Design review of a nanobody against a bacterial MmcQ/YjbR family protein

The starting design was a 113-residue nanobody that sat against a largely acidic, helical face of a bacterial MmcQ/YjbR family DNA-binding protein. All structures and outcomes here were predicted by a model, and real binding may differ.

Target sequence: MADVSREIVERLRAICLALPEAHEQTAWTGVRWRVRTRTFAHVLLIDDGRPDAYARFVADHGPVTVVTFRAPGDELEAHRQAGPPYFVARWGRDVVGLELREDTDWDELAELLTDSFCVMAPRKLVDRVERPGPAH

Starting nanobody: QVQLQESGGGLVQAGGSLRLSCAASGNIVSINRMGWYRQAPGKEREFVAAIGRTGRTLYADSVKGRFTISRDNAKNTVYLQMNSLKPEDTAVYYCASGVRQYWGQGTQVTVSS

This is the structural model for those sequences.
Amino acid sequence: MADVSREIVERLRAICLALPEAHEQTAWTGVRWRVRTRTFAHVLLIDDGRPDAYARFVADHGPVTVVTFRAPGDELEAHRQAGPPYFVARWGRDVVGLELREDTDWDELAELLTDSFCVMAPRKLVDRVERPGPAH
Amino acid sequence: QVQLQESGGGLVQAGGSLRLSCAASGNIVSINRMGWYRQAPGKEREFVAAIGRTGRTLYADSVKGRFTISRDNAKNTVYLQMNSLKPEDTAVYYCASGVRQYWGQGTQVTVSS
Repeated sequence: MADVSREIVERLRAICLALPEAHEQTAWTGVRWRVRTRTFAHVLLIDDGRPDAYARFVADHGPVTVVTFRAPGDELEAHRQAGPPYFVARWGRDVVGLELREDTDWDELAELLTDSFCVMAPRKLVDRVERPGPAH
Repeated sequence: QVQLQESGGGLVQAGGSLRLSCAASGNIVSINRMGWYRQAPGKEREFVAAIGRTGRTLYADSVKGRFTISRDNAKNTVYLQMNSLKPEDTAVYYCASGVRQYWGQGTQVTVSS
């Protein structure tokens, strides 16, 4: 099957839908999570070098699952310098990708996706995101 | 409400070292992702380093190898160890939460030749 694994989608869903007013949408490939009309996370499978727009950033021609998200613009070059499993995509602004592997730190990914949500969301929703600690 | 308080700035000779601290207080359980940023006079604020709750670090290229970010979760404090300082490191250094919702007041670092 040329789809992202159910387990990966479920883990990302748990992270993303915990954020205020976030919603899930099937994308042209994979799954994306949005706040209002803006995407803050997108998971997809790269297989047999496709989609080319993503495959060009990863050494493995597939199958490999990637998640893309937004980062503050002044952190993009640092992500680029950090290198694999991270990559920076130049289709638009402030897009970072991560190859999901067995050693992926899901706690850190949750933090990065929360940060991406805060880049994309209206200020009032950002104010509802509890950081650096939970209200409960 | 979360308050961030930087300390450890000062005047130092080129080649020297300083250690900055950022203490978080207020209604928090633990520090999440925190970062250091700096702003020199007449310039835009720039990213310096960040550290996640899990310890993963990220550095601006201009400081990589010279600066080390670390954290002490028991004290809700993040540190920036600055070695091999250069005059171009002169700036006000700010700590901020991971989404930069909360900022400290800044601490001045001046590196003389």

Numbering is sequential along each chain, not by an antibody scheme. In CDR1, Arg33 formed salt bridges with target Glu75 and Asp115. In CDR2, Arg56 paired with target Glu108, and Leu58 lay on target Ala78 and His79. In CDR3, Val99 rested on target Asp115 and Cys118, while Arg100 paired with target Asp74. Every swap was made in the nanobody and compared with the parent, the best design up to that step.

Step 1. With L58M and V99D, the modelled interface deteriorated. No reliable pose emerged to replace the parent's Leu58 and Val99 contacts. An aspartate beside target Asp115 would plausibly be repelled, but the methionine may also have contributed.

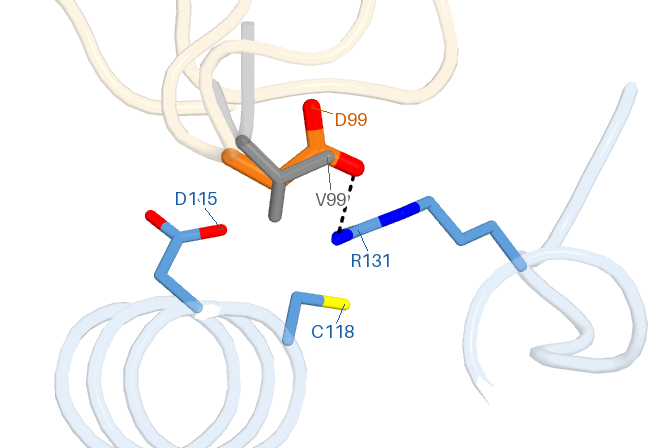
V99D near target Asp115, Cys118 and Arg131, with the old side chain gray, the new one orange and target residues blue. Here and below, any dashes link polar atoms that lie close in one sampled model; some don't hold up in repeat predictions, and the text doesn't count them.

Step 2. R33H and L58H made the modelled interface deteriorate sharply, leaving its placement uncertain. Histidine is shorter than arginine and mostly neutral, so it probably could not bridge target Glu75 and Asp115. The leucine on target Ala78 and His79 was replaced too, so the blame could not be divided.

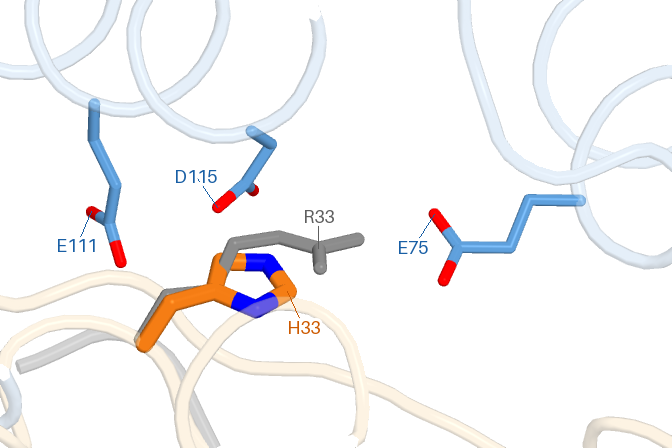
R33H with target Glu75, Glu111 and Asp115, the variant laid onto the parent's pose.

Step 3. R33F alone caused a large deterioration of the modelled interface. The model could not settle on a pose. Phenylalanine offers no charge to target Glu75 and Asp115, which suggested that this acidic site needed arginine's charge and reach.

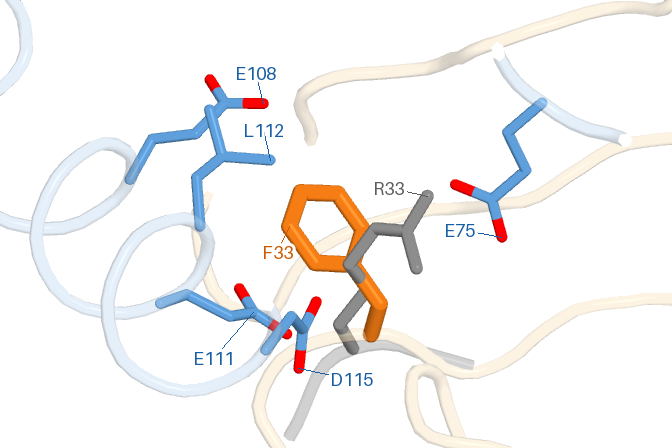
R33F among target Glu75, Glu111 and Asp115, the variant laid onto the parent's pose.

Step 4. S30F left the modelled interface essentially unchanged. Ser30 in CDR1 had only grazed target Pro132 and Gly133, and the larger phenylalanine found no lasting partner.

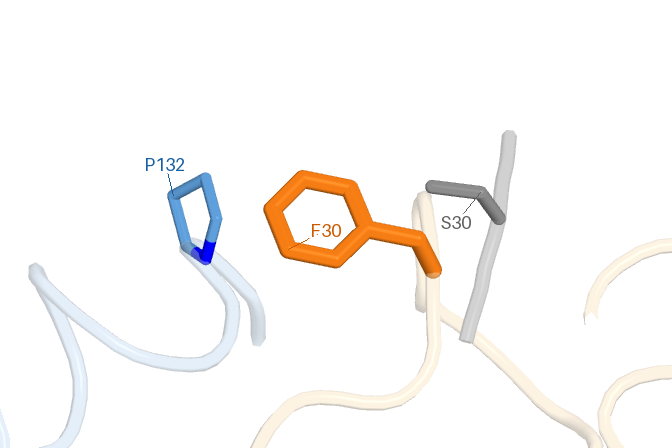
S30F beside target Pro132.

Step 5. The modelled interface also held level with S30K. Lysine made no consistent contact in place of serine's faint ones, so position 30 appeared peripheral.

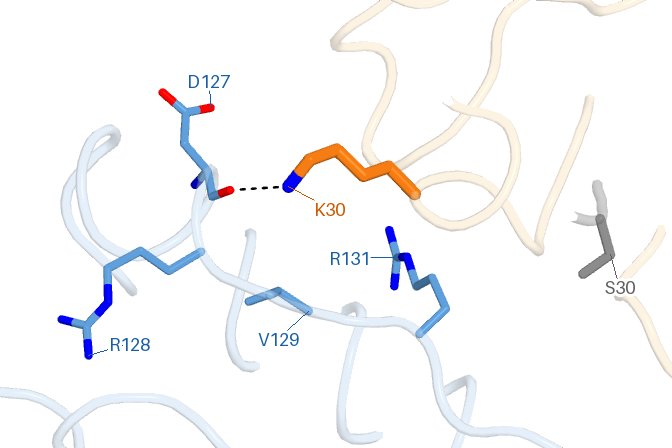
S30K near target Asp127, Arg128 and Arg131, the parent laid onto the variant's pose.

Step 6. Y59H made no appreciable difference to the modelled interface. Both rings at this CDR2 position merely brushed target Ala78, leaving little to gain or lose.

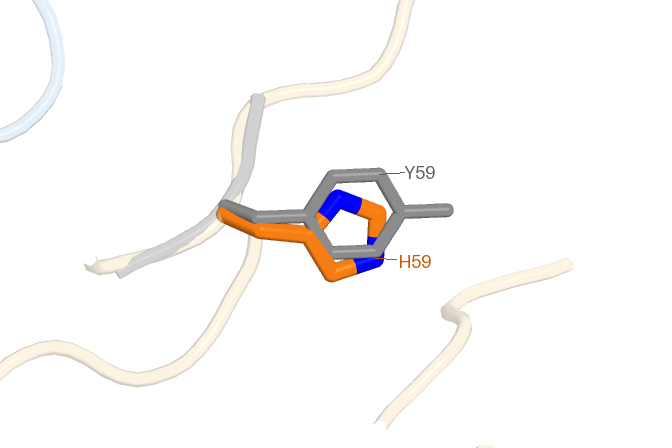
Y59H, with no target residue close enough to be drawn.

Step 7. After Q101Y, the modelled interface stayed about the same. Gln101 in CDR3 had hydrogen-bonded to target Asp127, whereas tyrosine lay against Arg123, Asp127 and Glu130. Framework Tyr37 lost its hydrogen bond to target Glu75, perhaps offsetting the broader packing.

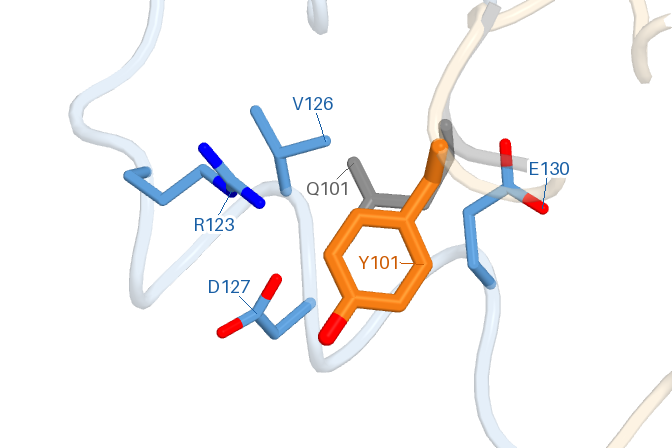
Q101Y with target Arg123, Val126, Asp127 and Glu130.

Step 8. Q101I was likewise neutral for the modelled interface. Isoleucine gave up the bond to target Asp127 and kept no regular contact. Arg53 also lost a backbone hydrogen bond to target Glu111, and Arg56 its salt bridge with target Glu108. The contacts did not explain why these losses cost so little.

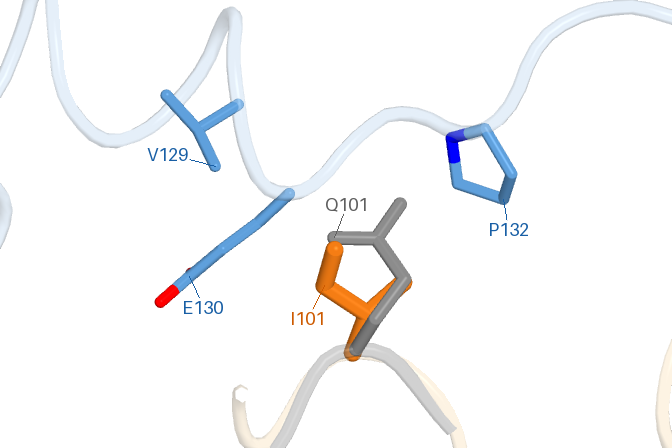
Q101I near target Val129, Glu130 and Pro132, the parent laid onto the variant's pose.

Step 9. With G52L the modelled interface improved, and this design became the parent. Gly52 in CDR2 had scarcely reached target Glu111. Leucine packed against target Glu108, the pose shifted, and Thr54 gained a hydrogen bond to that glutamate. The added bulk probably seated CDR2 better, outweighing the contacts lost by Arg56, Val99 and Gln101 with target Glu108, Cys118 and Asp127, respectively.

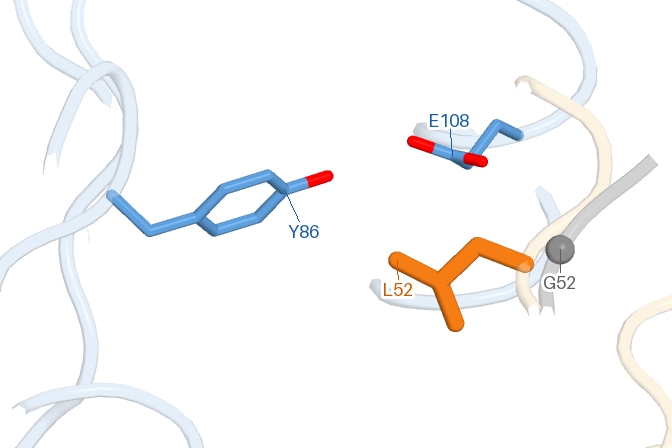
G52L with target Tyr86 and Glu108, the parent laid onto the variant's pose.

Step 10. The modelled interface deteriorated badly under R53H and V99K, and no dependable pose remained. In the parent, Arg53 formed salt bridges with target Asp105 and Asp107, while Val99 lay on target Pro72 and Asp115. Histidine would weaken the charge pairing and lysine would put a charge at a packing site, so either could have been responsible.

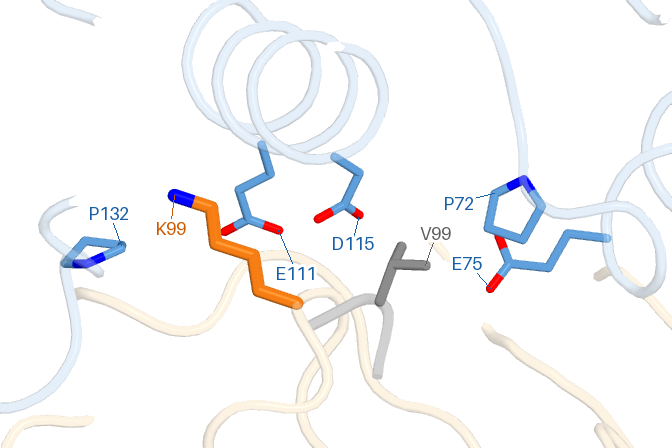
V99K among target Pro72, Glu75, Glu111, Asp115 and Pro132.

Step 11. Q101H improved the modelled interface and was carried forward. In the shifted pose, glutamine had only skimmed target Arg131, whereas histidine both lay against it and hydrogen-bonded to it. A compact, mostly neutral ring can suit an arginine in both ways. Asn27 also gained contact with target Ala135, while framework Phe47 left target Asp74.

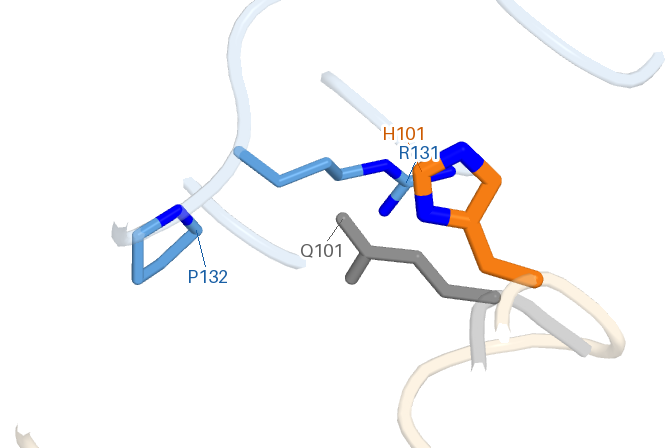
Q101H beside target Arg131 and Pro132.

Step 12. Combining I28L and L52R produced a steep deterioration of the modelled interface. Position 28 in CDR1 lost its marginal touch on target Pro134. Arg52 abandoned leucine's place on target Glu108 for Leu112 and a salt bridge with Asp115. The pose moved, costing Arg33 its backbone bond to target Glu111 and Arg53 its packing on target Asp107. Whichever swap was responsible, the new salt bridge did not compensate.

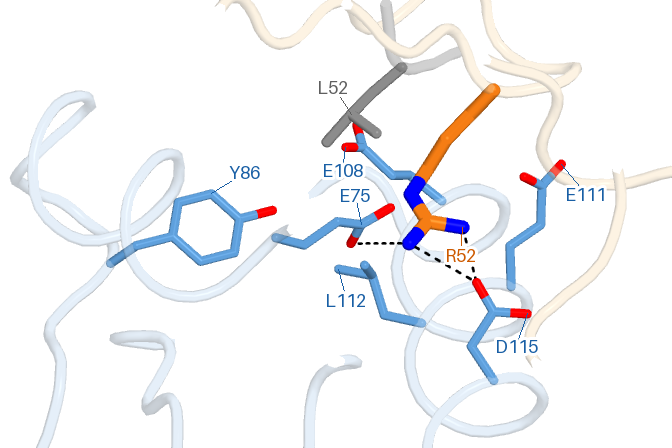
L52R among target Glu75, Glu108, Leu112 and Asp115.

Step 13. R56L with G98K left the modelled interface greatly deteriorated and without a trustworthy pose. Arg56 had lain on target Ala82 and Tyr86 and donated a hydrogen bond to the Gly83 backbone, which leucine's side chain cannot do. Gly98 in CDR3, just touching target Glu111, may have had no room for lysine. The two effects could not be separated.

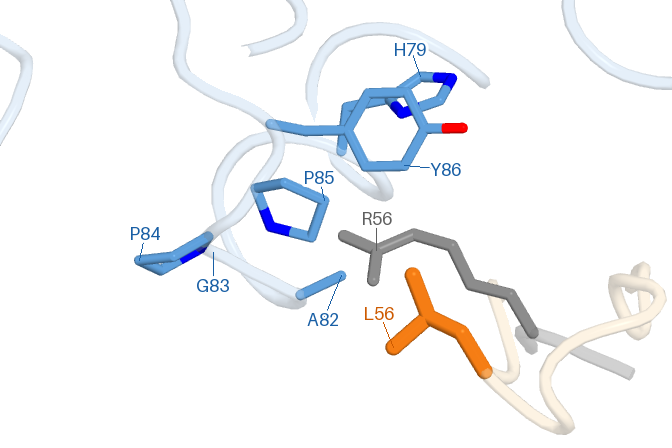
R56L near target His79, Ala82, Gly83 and Tyr86.

Step 14. V99F improved the modelled interface, giving a new parent. Phenylalanine kept valine's contacts with target Pro72 and Asp115 and extended to Val119, apparently covering this partly nonpolar patch more fully. Gly98 gained a backbone hydrogen bond to target Arg131, and Phe47 returned to target Asp74. The gain came despite the loss of the Tyr37 and His101 hydrogen bonds and of Asn27's contact with target Ala135.

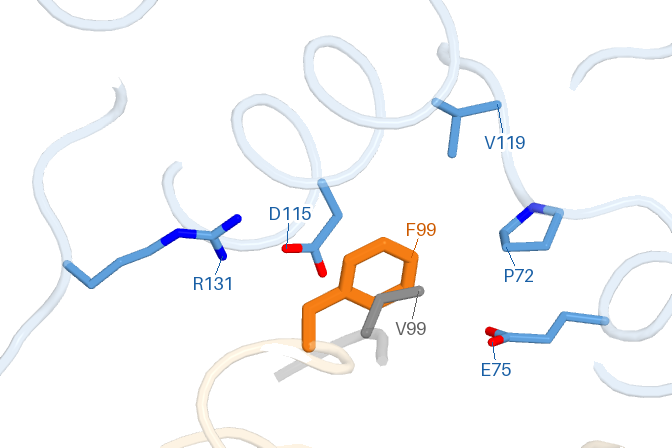
V99F with target Pro72, Asp115, Val119 and Arg131.

Step 15. Under I31N, the modelled interface deteriorated. Neither side chain at this CDR1 position held a stable target contact, yet Asn27, Asn32 and Phe47 lost their packing on target Pro134, Glu111 and Asp74, respectively. The effect was probably indirect, perhaps through the shape of the loop.

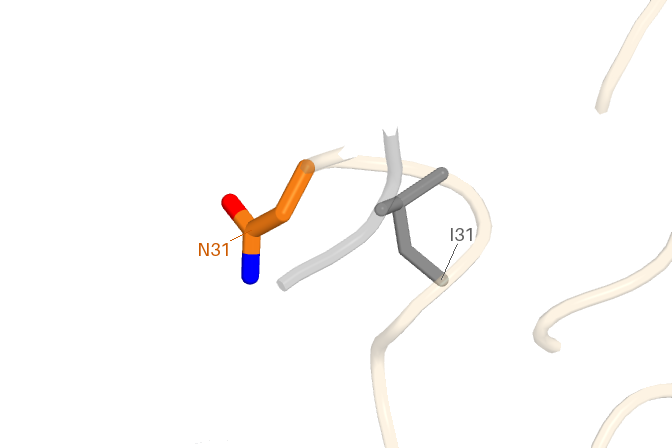
I31N, with no target residue near enough to be drawn.

Step 16. I31N together with N32F improved the modelled interface, and both swaps were kept. Asn32 had rested on target Glu111 alone, while Phe32 spanned Glu111 and Pro132, and aromatic rings commonly pack well on proline. Asn31 just grazed target Glu111, and Arg53 added packing on target Asp105, although the Asn27 and Phe47 contacts were again lost. Since I31N alone had hurt the same parent, the phenylalanine appeared to supply the gain.

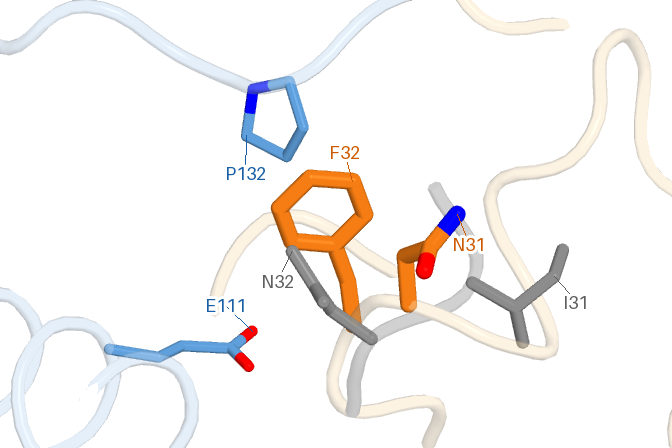
N32F and I31N with target Glu111 and Pro132.

Step 17. L58H on its own made the modelled interface deteriorate severely, with no credible pose. Leucine had covered target Ala78 and His79, and a flat, polar ring presumably fitted that patch poorly. Both swaps in step 2 may therefore have been harmful.

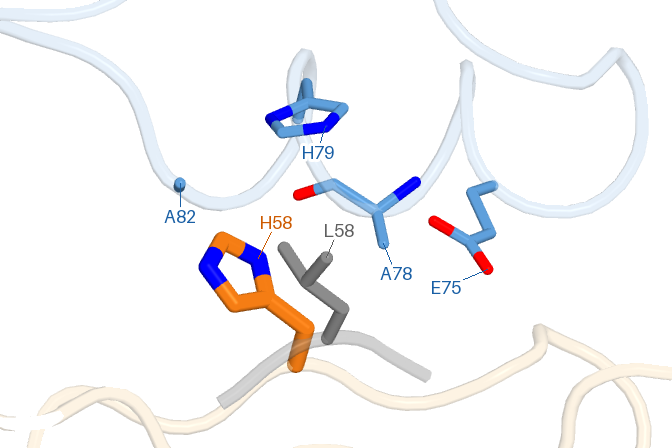
L58H near target Glu75, Ala78, His79 and Ala82.

The best design was that of step 16, carrying I31N, N32F, G52L, V99F and Q101H. Its interface was confidently predicted and greatly improved over the start.

Final nanobody: QVQLQESGGGLVQAGGSLRLSCAASGNIVSNFRMGWYRQAPGKEREFVAAILRTGRTLYADSVKGRFTISRDNAKNTVYLQMNSLKPEDTAVYYCASGFRHYWGQGTQVTVSS

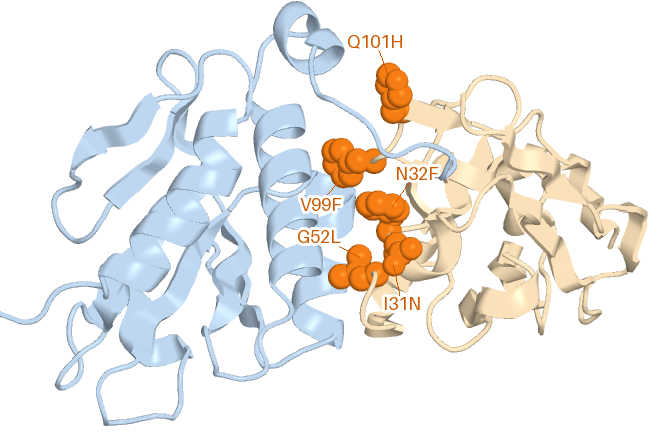
The final complex, with the target pale blue, the nanobody pale orange and side chains that differ from the start as orange spheres.

For this target, the predictions favored positive charge at particular acidic sites: binder Arg33 against target Glu75, Arg53 against Asp105 and Asp107, and Arg100 against Asp74 and Glu75. Binder Arg56 held the patch around target Gly83 and Tyr86. Of these arginines, only Arg33 was tested alone.

The predicted gains came from uncharged side chains that added packing: binder Leu52 on target Glu108, Phe32 on Glu111 and Pro132, Phe99 on Pro72, Asp115, Cys118 and Val119, and His101 on Arg131. Leucine remained the favored residue at binder position 58, over target Ala78 and His79, while the swaps at 30 and 59 mattered little.

The predictions argued against replacing Arg33 with a ring, putting histidine at 58, or using Asn31 without Phe32. Designs with new charges at 52, 98 or 99 also fared poorly, though each carried a second swap. Binder Asp61 still lay close to the like-charged target Glu77, a possible weakness that was never tested.